# Interface swaps in a nanobody against a DUF5680 domain-containing protein

The target was a DUF5680 domain-containing protein.

Target sequence: MEDKLAEFIVKAKKATYASNQKARKLEDGTEEFVFQEGDYKYVDRYKGSKQFSGQENVFLLGILFWRMNYEGRVIDNINKDLIYGFLKKALFKVNKDKPFRGPLKFKENSLEYFNEVEGSIGLFKGKEKILYKGKVVYKLSYDGGRIN

Starting nanobody, numbered sequentially rather than by an antibody scheme: QVQLQESGGGLVQAGGSLRLSCAASGHTFSIKAMGWFRQAPGKEREFVGAILWREGITSYADSVKDRFTISRDNAKNTVYLEMNNLKPEDTAVYYCAANVKTGGPVSRLESYDYWGQGTQVTVSS

All structures and binding changes described here were computational predictions, not experimental observations.

## 1. Asn99Gln and Thr102Val

With Asn99Gln and Thr102Val in CDR3, the binder was predicted to bind about as strongly as the starting design. Asn99 had only grazed target Leu61, whereas glutamine, longer by one methylene, packed against it. Valine lost the faint contact that Thr102 had made with target Asp39. These small changes brought no net advantage, and neither was kept.

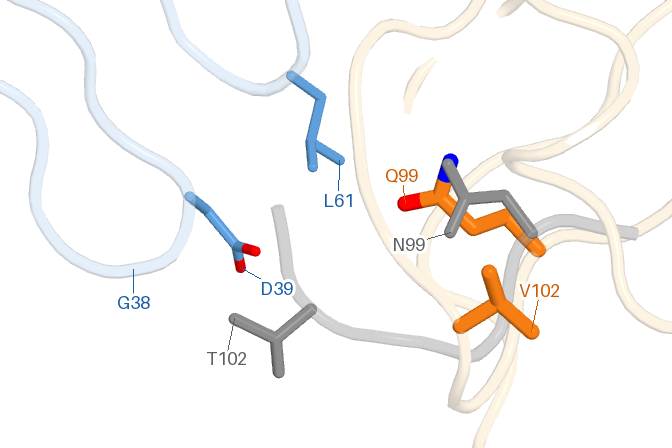
Asn99Gln and Thr102Val beside target Gly38, Asp39 and Leu61, with old side chains in gray, new ones in orange and target residues in blue. Here and below, any dashes link polar atoms that lie close in one sampled model; a bond that most other predictions lack is treated as absent in the text.

## 2. Ile57Gln and Thr58Val

The computed verdict on the CDR2 mutant carrying Ile57Gln and Thr58Val was that it made little difference. Ile57 had rested on target Phe65 and Asn148. Glutamine packed against target Ile63 and Phe65 and formed hydrogen bonds to target Arg146, Asn148 and the backbone of Ile147. Binder Leu52 also reached target Phe65, while position 58 remained marginal. The new hydrogen bonds may only have repaid the cost of taking polar groups out of water. The starting design stayed.

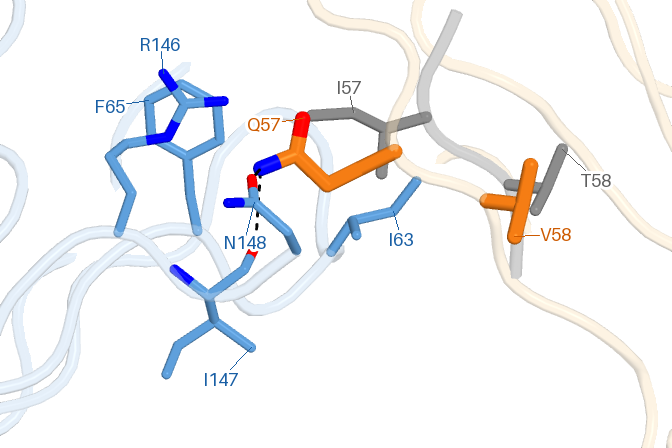
Ile57Gln and Thr58Val with target Ile63, Phe65, Arg146, Ile147 and Asn148.

## 3. Lys32Trp and Val106Leu

Lys32Trp in CDR1 and Val106Leu in CDR3 sent predicted binding far below the best design so far. Lys32 had formed a salt bridge with target Asp39. Val106 had lain against target Ile63 and shared a backbone-to-backbone hydrogen bond with target Leu61. The mutant could not be placed reliably on the target. Tryptophan cannot supply the positive charge, and leucine may have fitted poorly beside the paired backbones, but the two effects were not separated.

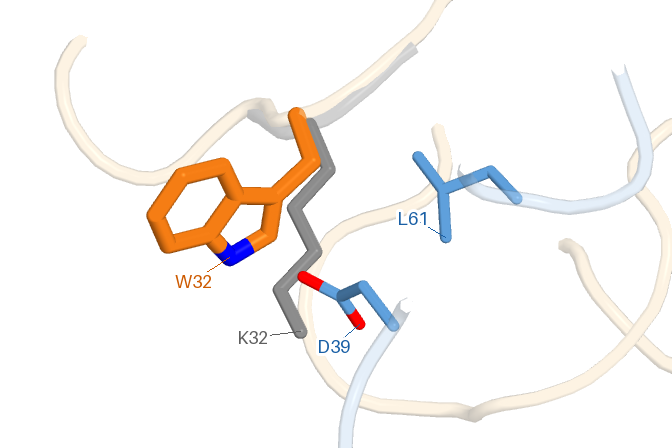
Lys32Trp overlaid on the earlier design's pose, with target Asp39 and Leu61.

## 4. Ile57Trp and Pro105Leu

Once given Ile57Trp in CDR2 and Pro105Leu in CDR3, the binder was expected to bind far less strongly. Ile57 had packed against target Phe65 and Asn148, and Pro105 had brushed target Leu61 and Gly62. No dependable arrangement emerged for the mutant. The indole may have been too large for the space at position 57, although a contribution from replacing the proline could not be excluded.

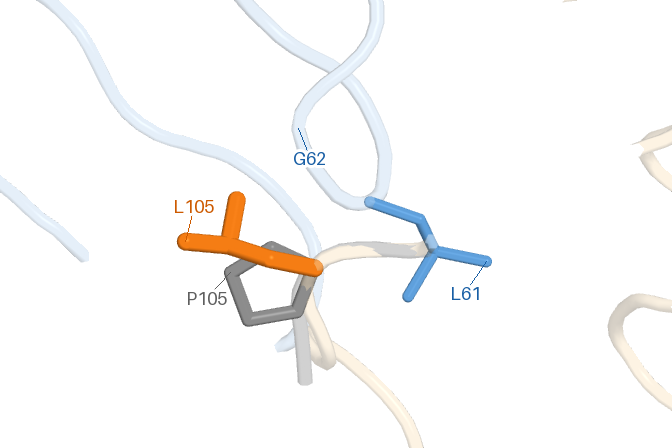
Pro105Leu superimposed on the earlier design's pose, with target Leu61 and Gly62.

## 5. Thr58Phe and Gly103Lys

The mutant with Thr58Phe in CDR2 and Gly103Lys in CDR3 was judged about neutral for predicted binding. Phenylalanine gave up the slight contact of Thr58 with target Ile63. Gly103 had skimmed target Gln36, Gly38, Asp39 and Leu61, and lysine settled against Gly38 in that group. Both sites apparently had room for these larger side chains, perhaps by directing them toward solvent. Neither swap was carried forward.

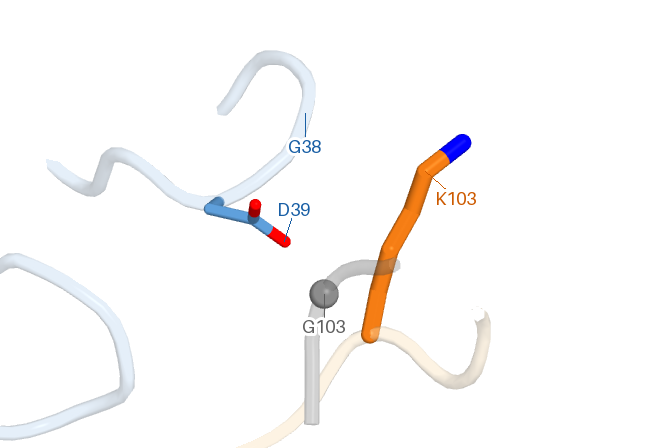
Gly103Lys with target Gly38 and Asp39.

## 6. Lys32Arg and Val106Ile

Lys32Arg and Val106Ile on the binder took modelled binding sharply down from the best design so far. Both swaps were conservative, yet the mutant had no trustworthy binding geometry. Arginine retained the charge that had paired with target Asp39, but on a longer, broader side chain. Isoleucine added a carbon where valine had met target Ile63. At least one of these sites seemed to require a particular shape as well as the appropriate chemistry.

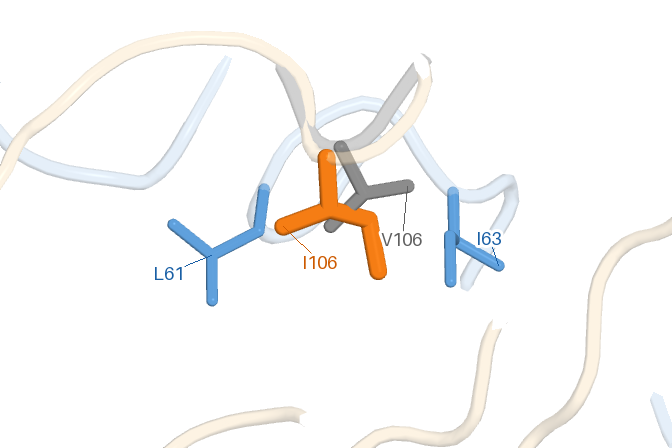
Val106Ile with target Leu61 and Ile63.

## 7. Leu52Ile and Ser59Ile

When CDR2 received Leu52Ile and Ser59Ile, the binder was predicted to bind less strongly. Leu52 had nestled among target Leu60, Leu61 and Ile63, a hydrophobic patch spanning a short loop and its flanking strands. Ser59 had also leaned on target Ile63. The new contacts were uncertain. Isoleucine branches closer to the backbone than leucine and is much bulkier than serine, so either swap could have disturbed the fit.

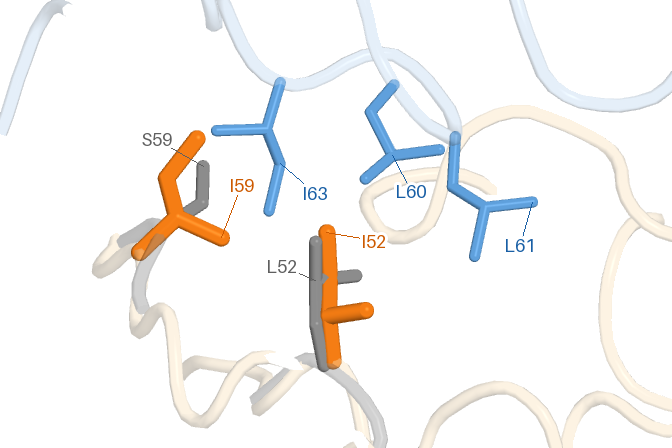
Leu52Ile and Ser59Ile with target Leu60, Leu61 and Ile63.

## 8. Lys32Asn and Leu52Phe

The prediction for the mutant combining Lys32Asn and Leu52Phe was strongly unfavorable. Short, neutral asparagine could not reproduce the salt bridge to target Asp39. Phenylalanine remained hydrophobic, but offered a rigid, flat ring to the aliphatic target patch that leucine had fitted. Either change might explain the loss, and the complex was too uncertain to distinguish them.

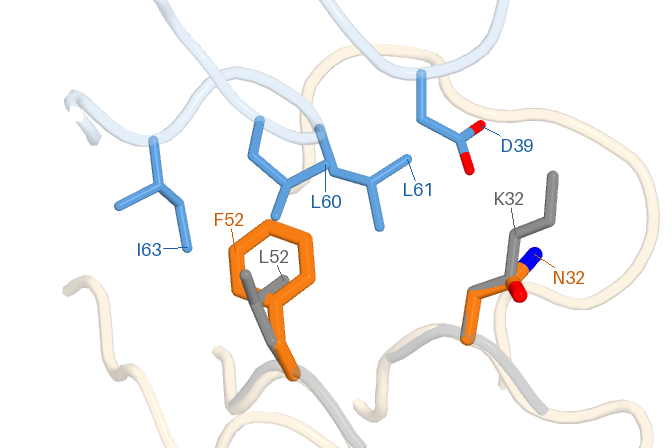
Leu52Phe and Lys32Asn overlaid on the earlier design's pose, with target Asp39, Leu60, Leu61 and Ile63.

## 9. Thr102Ser and Gly103Thr

Thr102Ser and Gly103Thr in CDR3 left computed binding far lower than in the best design so far. The original residues had made only glancing contacts, both including target Asp39, and the mutant found no convincing placement. Those contacts did not explain so large a loss. Because lysine had been tolerated at position 103, glycine was not indispensable, though branched threonine there or serine at 102 might have altered the loop's shape.

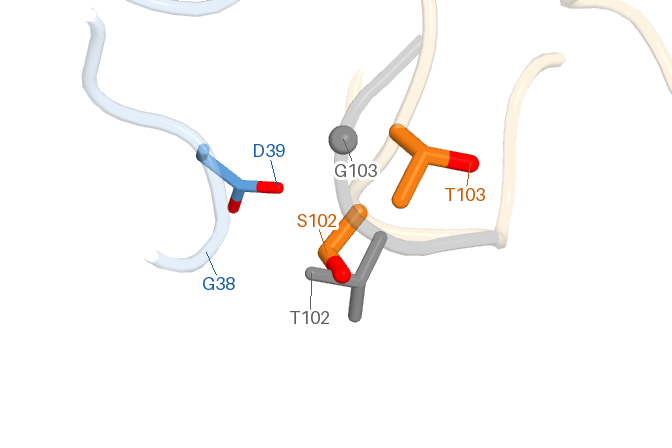
Gly103Thr and Thr102Ser set on the earlier design's pose, with target Gly38 and Asp39.

## 10. Leu52Trp and Thr102Tyr

With Leu52Trp and Thr102Tyr, the binder was expected to hold the target much more weakly. Large aromatics replaced one residue embedded among target Leu60, Leu61 and Ile63 and another that scarcely reached target Asp39. Their contacts could not be assigned with confidence. Crowding at the more closely packed position 52 was a plausible cause, but tyrosine may have contributed.

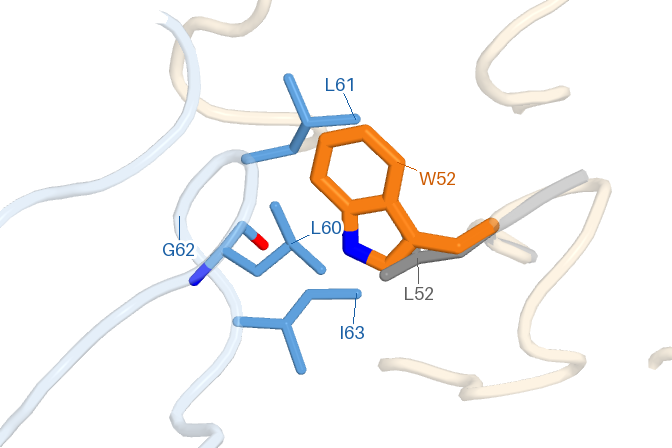
Leu52Trp superimposed on the earlier design's pose, with target Leu60, Leu61, Gly62 and Ile63.

## 11. Leu52Arg and Thr102Ser

The mutant bearing Leu52Arg and Thr102Ser was rated highly detrimental to predicted binding. It yielded no reliable complex. In the original orientation, arginine would have brought a charge against the target's hydrophobic patch, where shedding water would probably be costly. Thr102Ser had also been present in mutant 9, however, so the loss could not be laid on arginine alone.

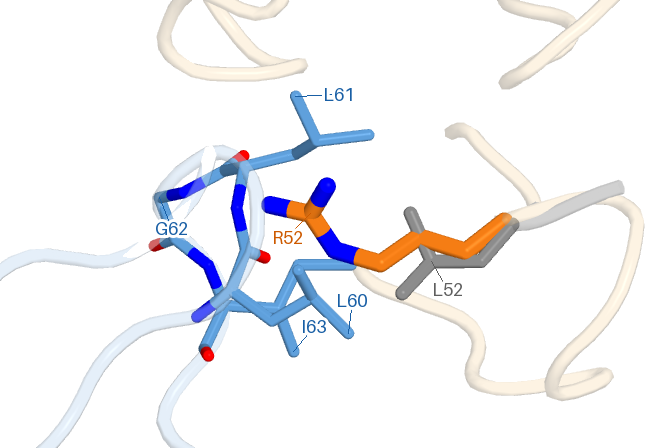
Leu52Arg overlaid on the earlier design's pose, with target Leu60, Leu61, Gly62 and Ile63.

## 12. Lys32Tyr and Ser59Asp

Lys32Tyr and Ser59Asp on the binder brought a steep fall in modelled binding relative to the best design so far. Tyrosine removed the positive partner of target Asp39, while aspartate introduced a negative charge where serine had touched nonpolar target Ile63. The mutant's orientation was unresolved, but a lost ion pair and a poorly accommodated charge were both reasonable explanations.

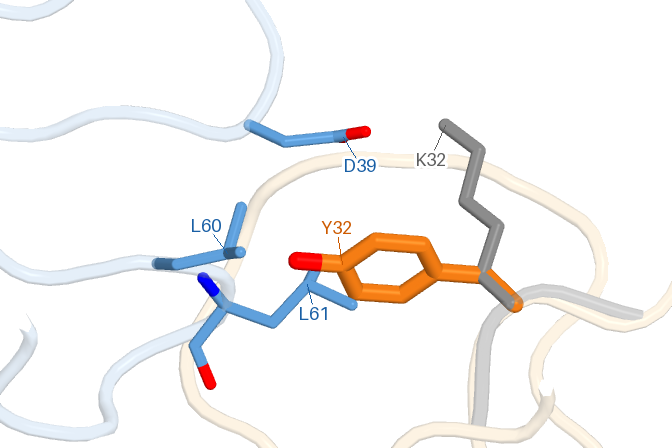
Lys32Tyr set on the earlier design's pose, with target Asp39, Leu60 and Leu61.

## 13. Gly104Glu and Pro105Leu

When CDR3 carried Gly104Glu and Pro105Leu, the binder was predicted to bind far less strongly. Both original residues had lightly touched target Leu61, and the mutant had no credible bound position, so contacts explained little. Glutamate may have restricted a bend that glycine allowed, or been repelled by target Asp39. Pro105Leu, shared with mutant 4, again could not be judged separately.

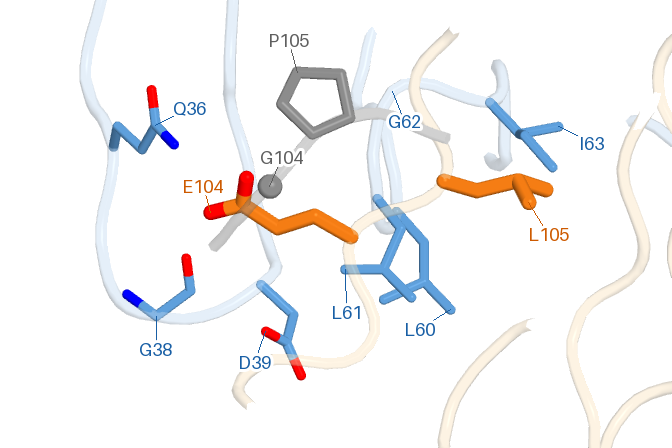
Pro105Leu and Gly104Glu overlaid on the earlier design's pose, with target Gln36, Gly38, Asp39 and Leu60 through Ile63.

## 14. Leu52Tyr and Asn99His

The computed verdict on the mutant with Leu52Tyr and Asn99His was severely detrimental. Leu52 had engaged the target's hydrophobic patch closely, whereas Asn99 had only skirted target Leu61. Neither replacement could be located with assurance. The result resembled those with phenylalanine and tryptophan at position 52, suggesting that rings fitted badly there, although each had come with a second swap.

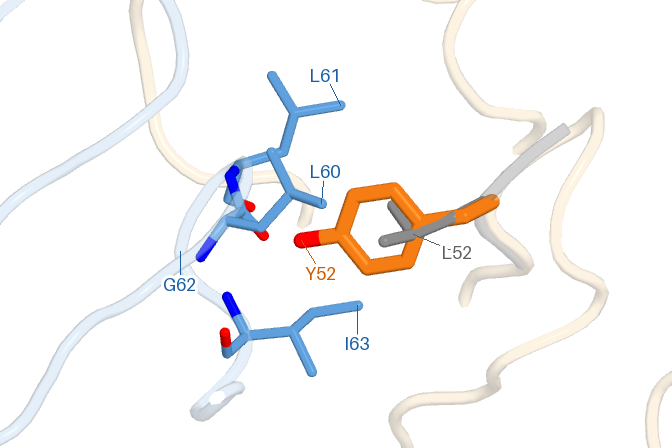
Leu52Tyr superimposed on the earlier design's pose, with target Leu60, Leu61, Gly62 and Ile63.

## 15. Phe29Ser and Pro105Gln

Phe29Ser in CDR1 and Pro105Gln in CDR3 raised predicted binding above the best design so far. Position 29 made no consistent target contact before or after. Proline had merely brushed target Leu61 and Gly62, but glutamine packed against the latter. Glycine has no side chain to cover its backbone, and the longer binder residue may have reached that surface more easily. An indirect effect of Phe29Ser remained possible. Both swaps were kept, making this the best design so far.

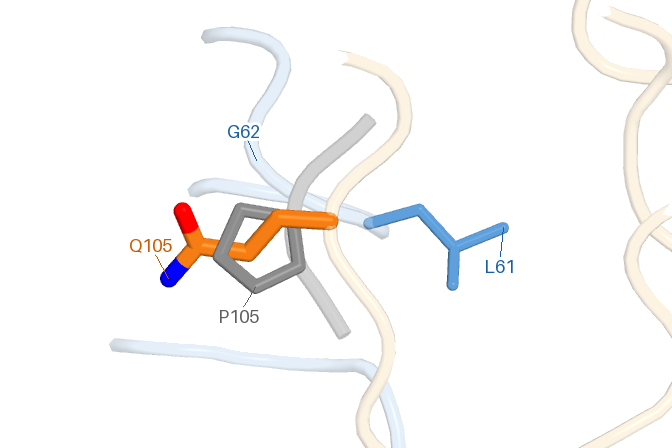
Pro105Gln with target Leu61 and Gly62.

## 16. Glu55Gly and Val106Pro

With Glu55Gly in CDR2 and Val106Pro in CDR3, the updated binder was expected to bind much less strongly. Glycine removed the side chain that had lain against target Met1 and Leu60. Proline lacks an amide hydrogen and constrains the chain, so it may have disrupted the backbone hydrogen bond between binder position 106 and target Leu61. No dependable structure was available to support either explanation.

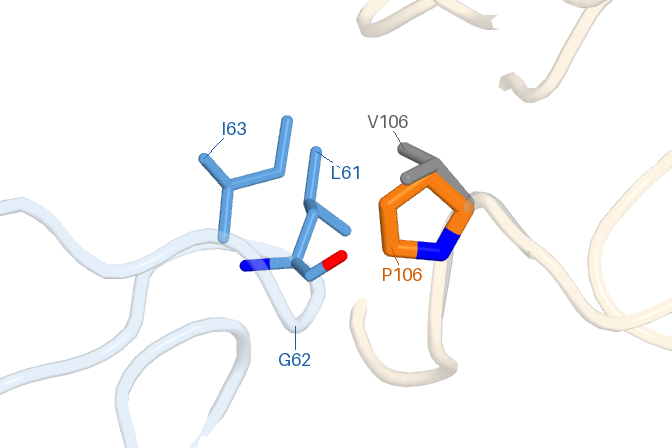
Val106Pro set on the earlier design's pose, with target Leu61, Gly62 and Ile63.

## 17. Leu52Asn and Gly103Leu

The mutant containing Leu52Asn and Gly103Leu was judged very harmful to modelled binding. Asparagine, though close to leucine in size, would have presented a polar amide to target Leu60, Leu61 and Ile63. In the best design so far, the backbone of binder Gly103 hydrogen-bonded to target Asp39, and leucine might have shifted that segment. Both readings were tentative because the mutant's placement was unclear.

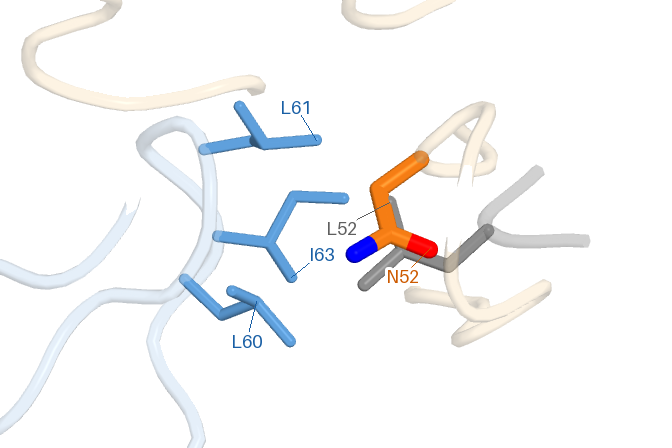
Leu52Asn with target Leu60, Leu61 and Ile63.

## 18. Asn99Leu and Gln105Ile

Asn99Leu and Gln105Ile in CDR3 moved predicted binding up from the best design so far. Leu99 still only grazed target Leu61, and Ile105 retained the packing against target Gly62. Elsewhere, binder Ile57 gained contact with target Ile63, while binder Arg54 came near target Lys4, a potentially repulsive pairing. Exchanging two amides for hydrocarbons may have made this nonpolar target loop cheaper to bury, though neither swap could be credited individually. Both were kept.

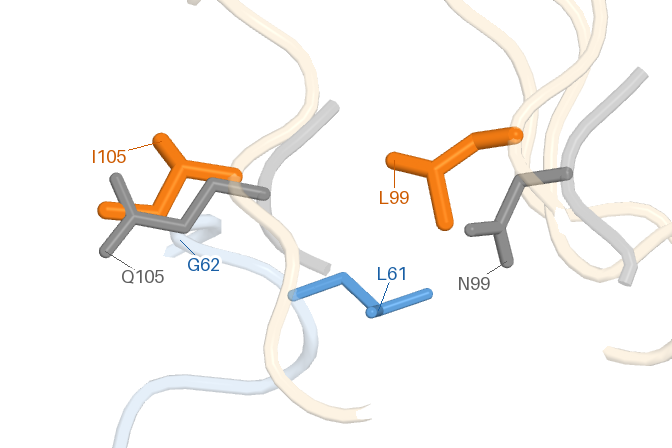
Gln105Ile and Asn99Leu with target Leu61 and Gly62.

## The resulting design

Mutant 18 was the best overall, differing from the start by Phe29Ser, Asn99Leu and Pro105Ile. Its predicted binding was far better than that of the starting nanobody, and its interface was modelled with moderate confidence.

Final sequence: QVQLQESGGGLVQAGGSLRLSCAASGHTSSIKAMGWFRQAPGKEREFVGAILWREGITSYADSVKDRFTISRDNAKNTVYLEMNNLKPEDTAVYYCAALVKTGGIVSRLESYDYWGQGTQVTVSS

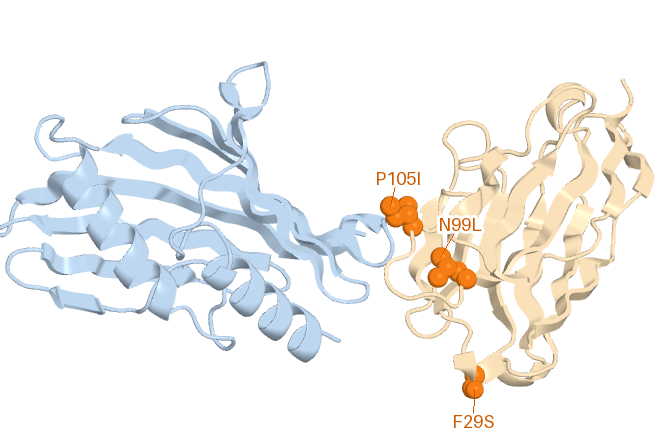
The whole final complex, with the target in pale blue, the binder in pale orange and the side chains that differ from the start as orange spheres.

## What the target wanted from a binder

The predictions favored closely fitted aliphatic side chains around the target segment from Leu60 to Phe65. Binder Leu52 covered target Leu60, Leu61 and Ile63, and binder Val106 combined packing on target Ile63 with a backbone hydrogen bond to target Leu61. Binder Glu55, Ile57 and the small Ser59 completed this surface, with glutamine an acceptable alternative at 57. At the neighboring target loop, Asp39 took a salt bridge from binder Lys32 and a hydrogen bond from the backbone of binder Gly103, while binder Thr102 rested on target Gly38.

The predicted gains came with this core left intact. They accompanied glutamine and then isoleucine at binder position 105, against target Gly62, together with serine at 29 and then leucine at 99. Hydrophobicity alone was no guarantee, since both mutants with leucine at 105 fared badly.

The predictions argued against replacing binder Lys32, Leu52 or Val106, even conservatively. They also disfavored mutants with glycine at 55, tryptophan at 57, isoleucine or aspartate at 59, serine or tyrosine at 102, threonine or leucine at 103, or glutamate at 104. Because all swaps came in pairs, these cautions were firmest at positions 32, 52 and 106, where several different replacements all accompanied a predicted loss.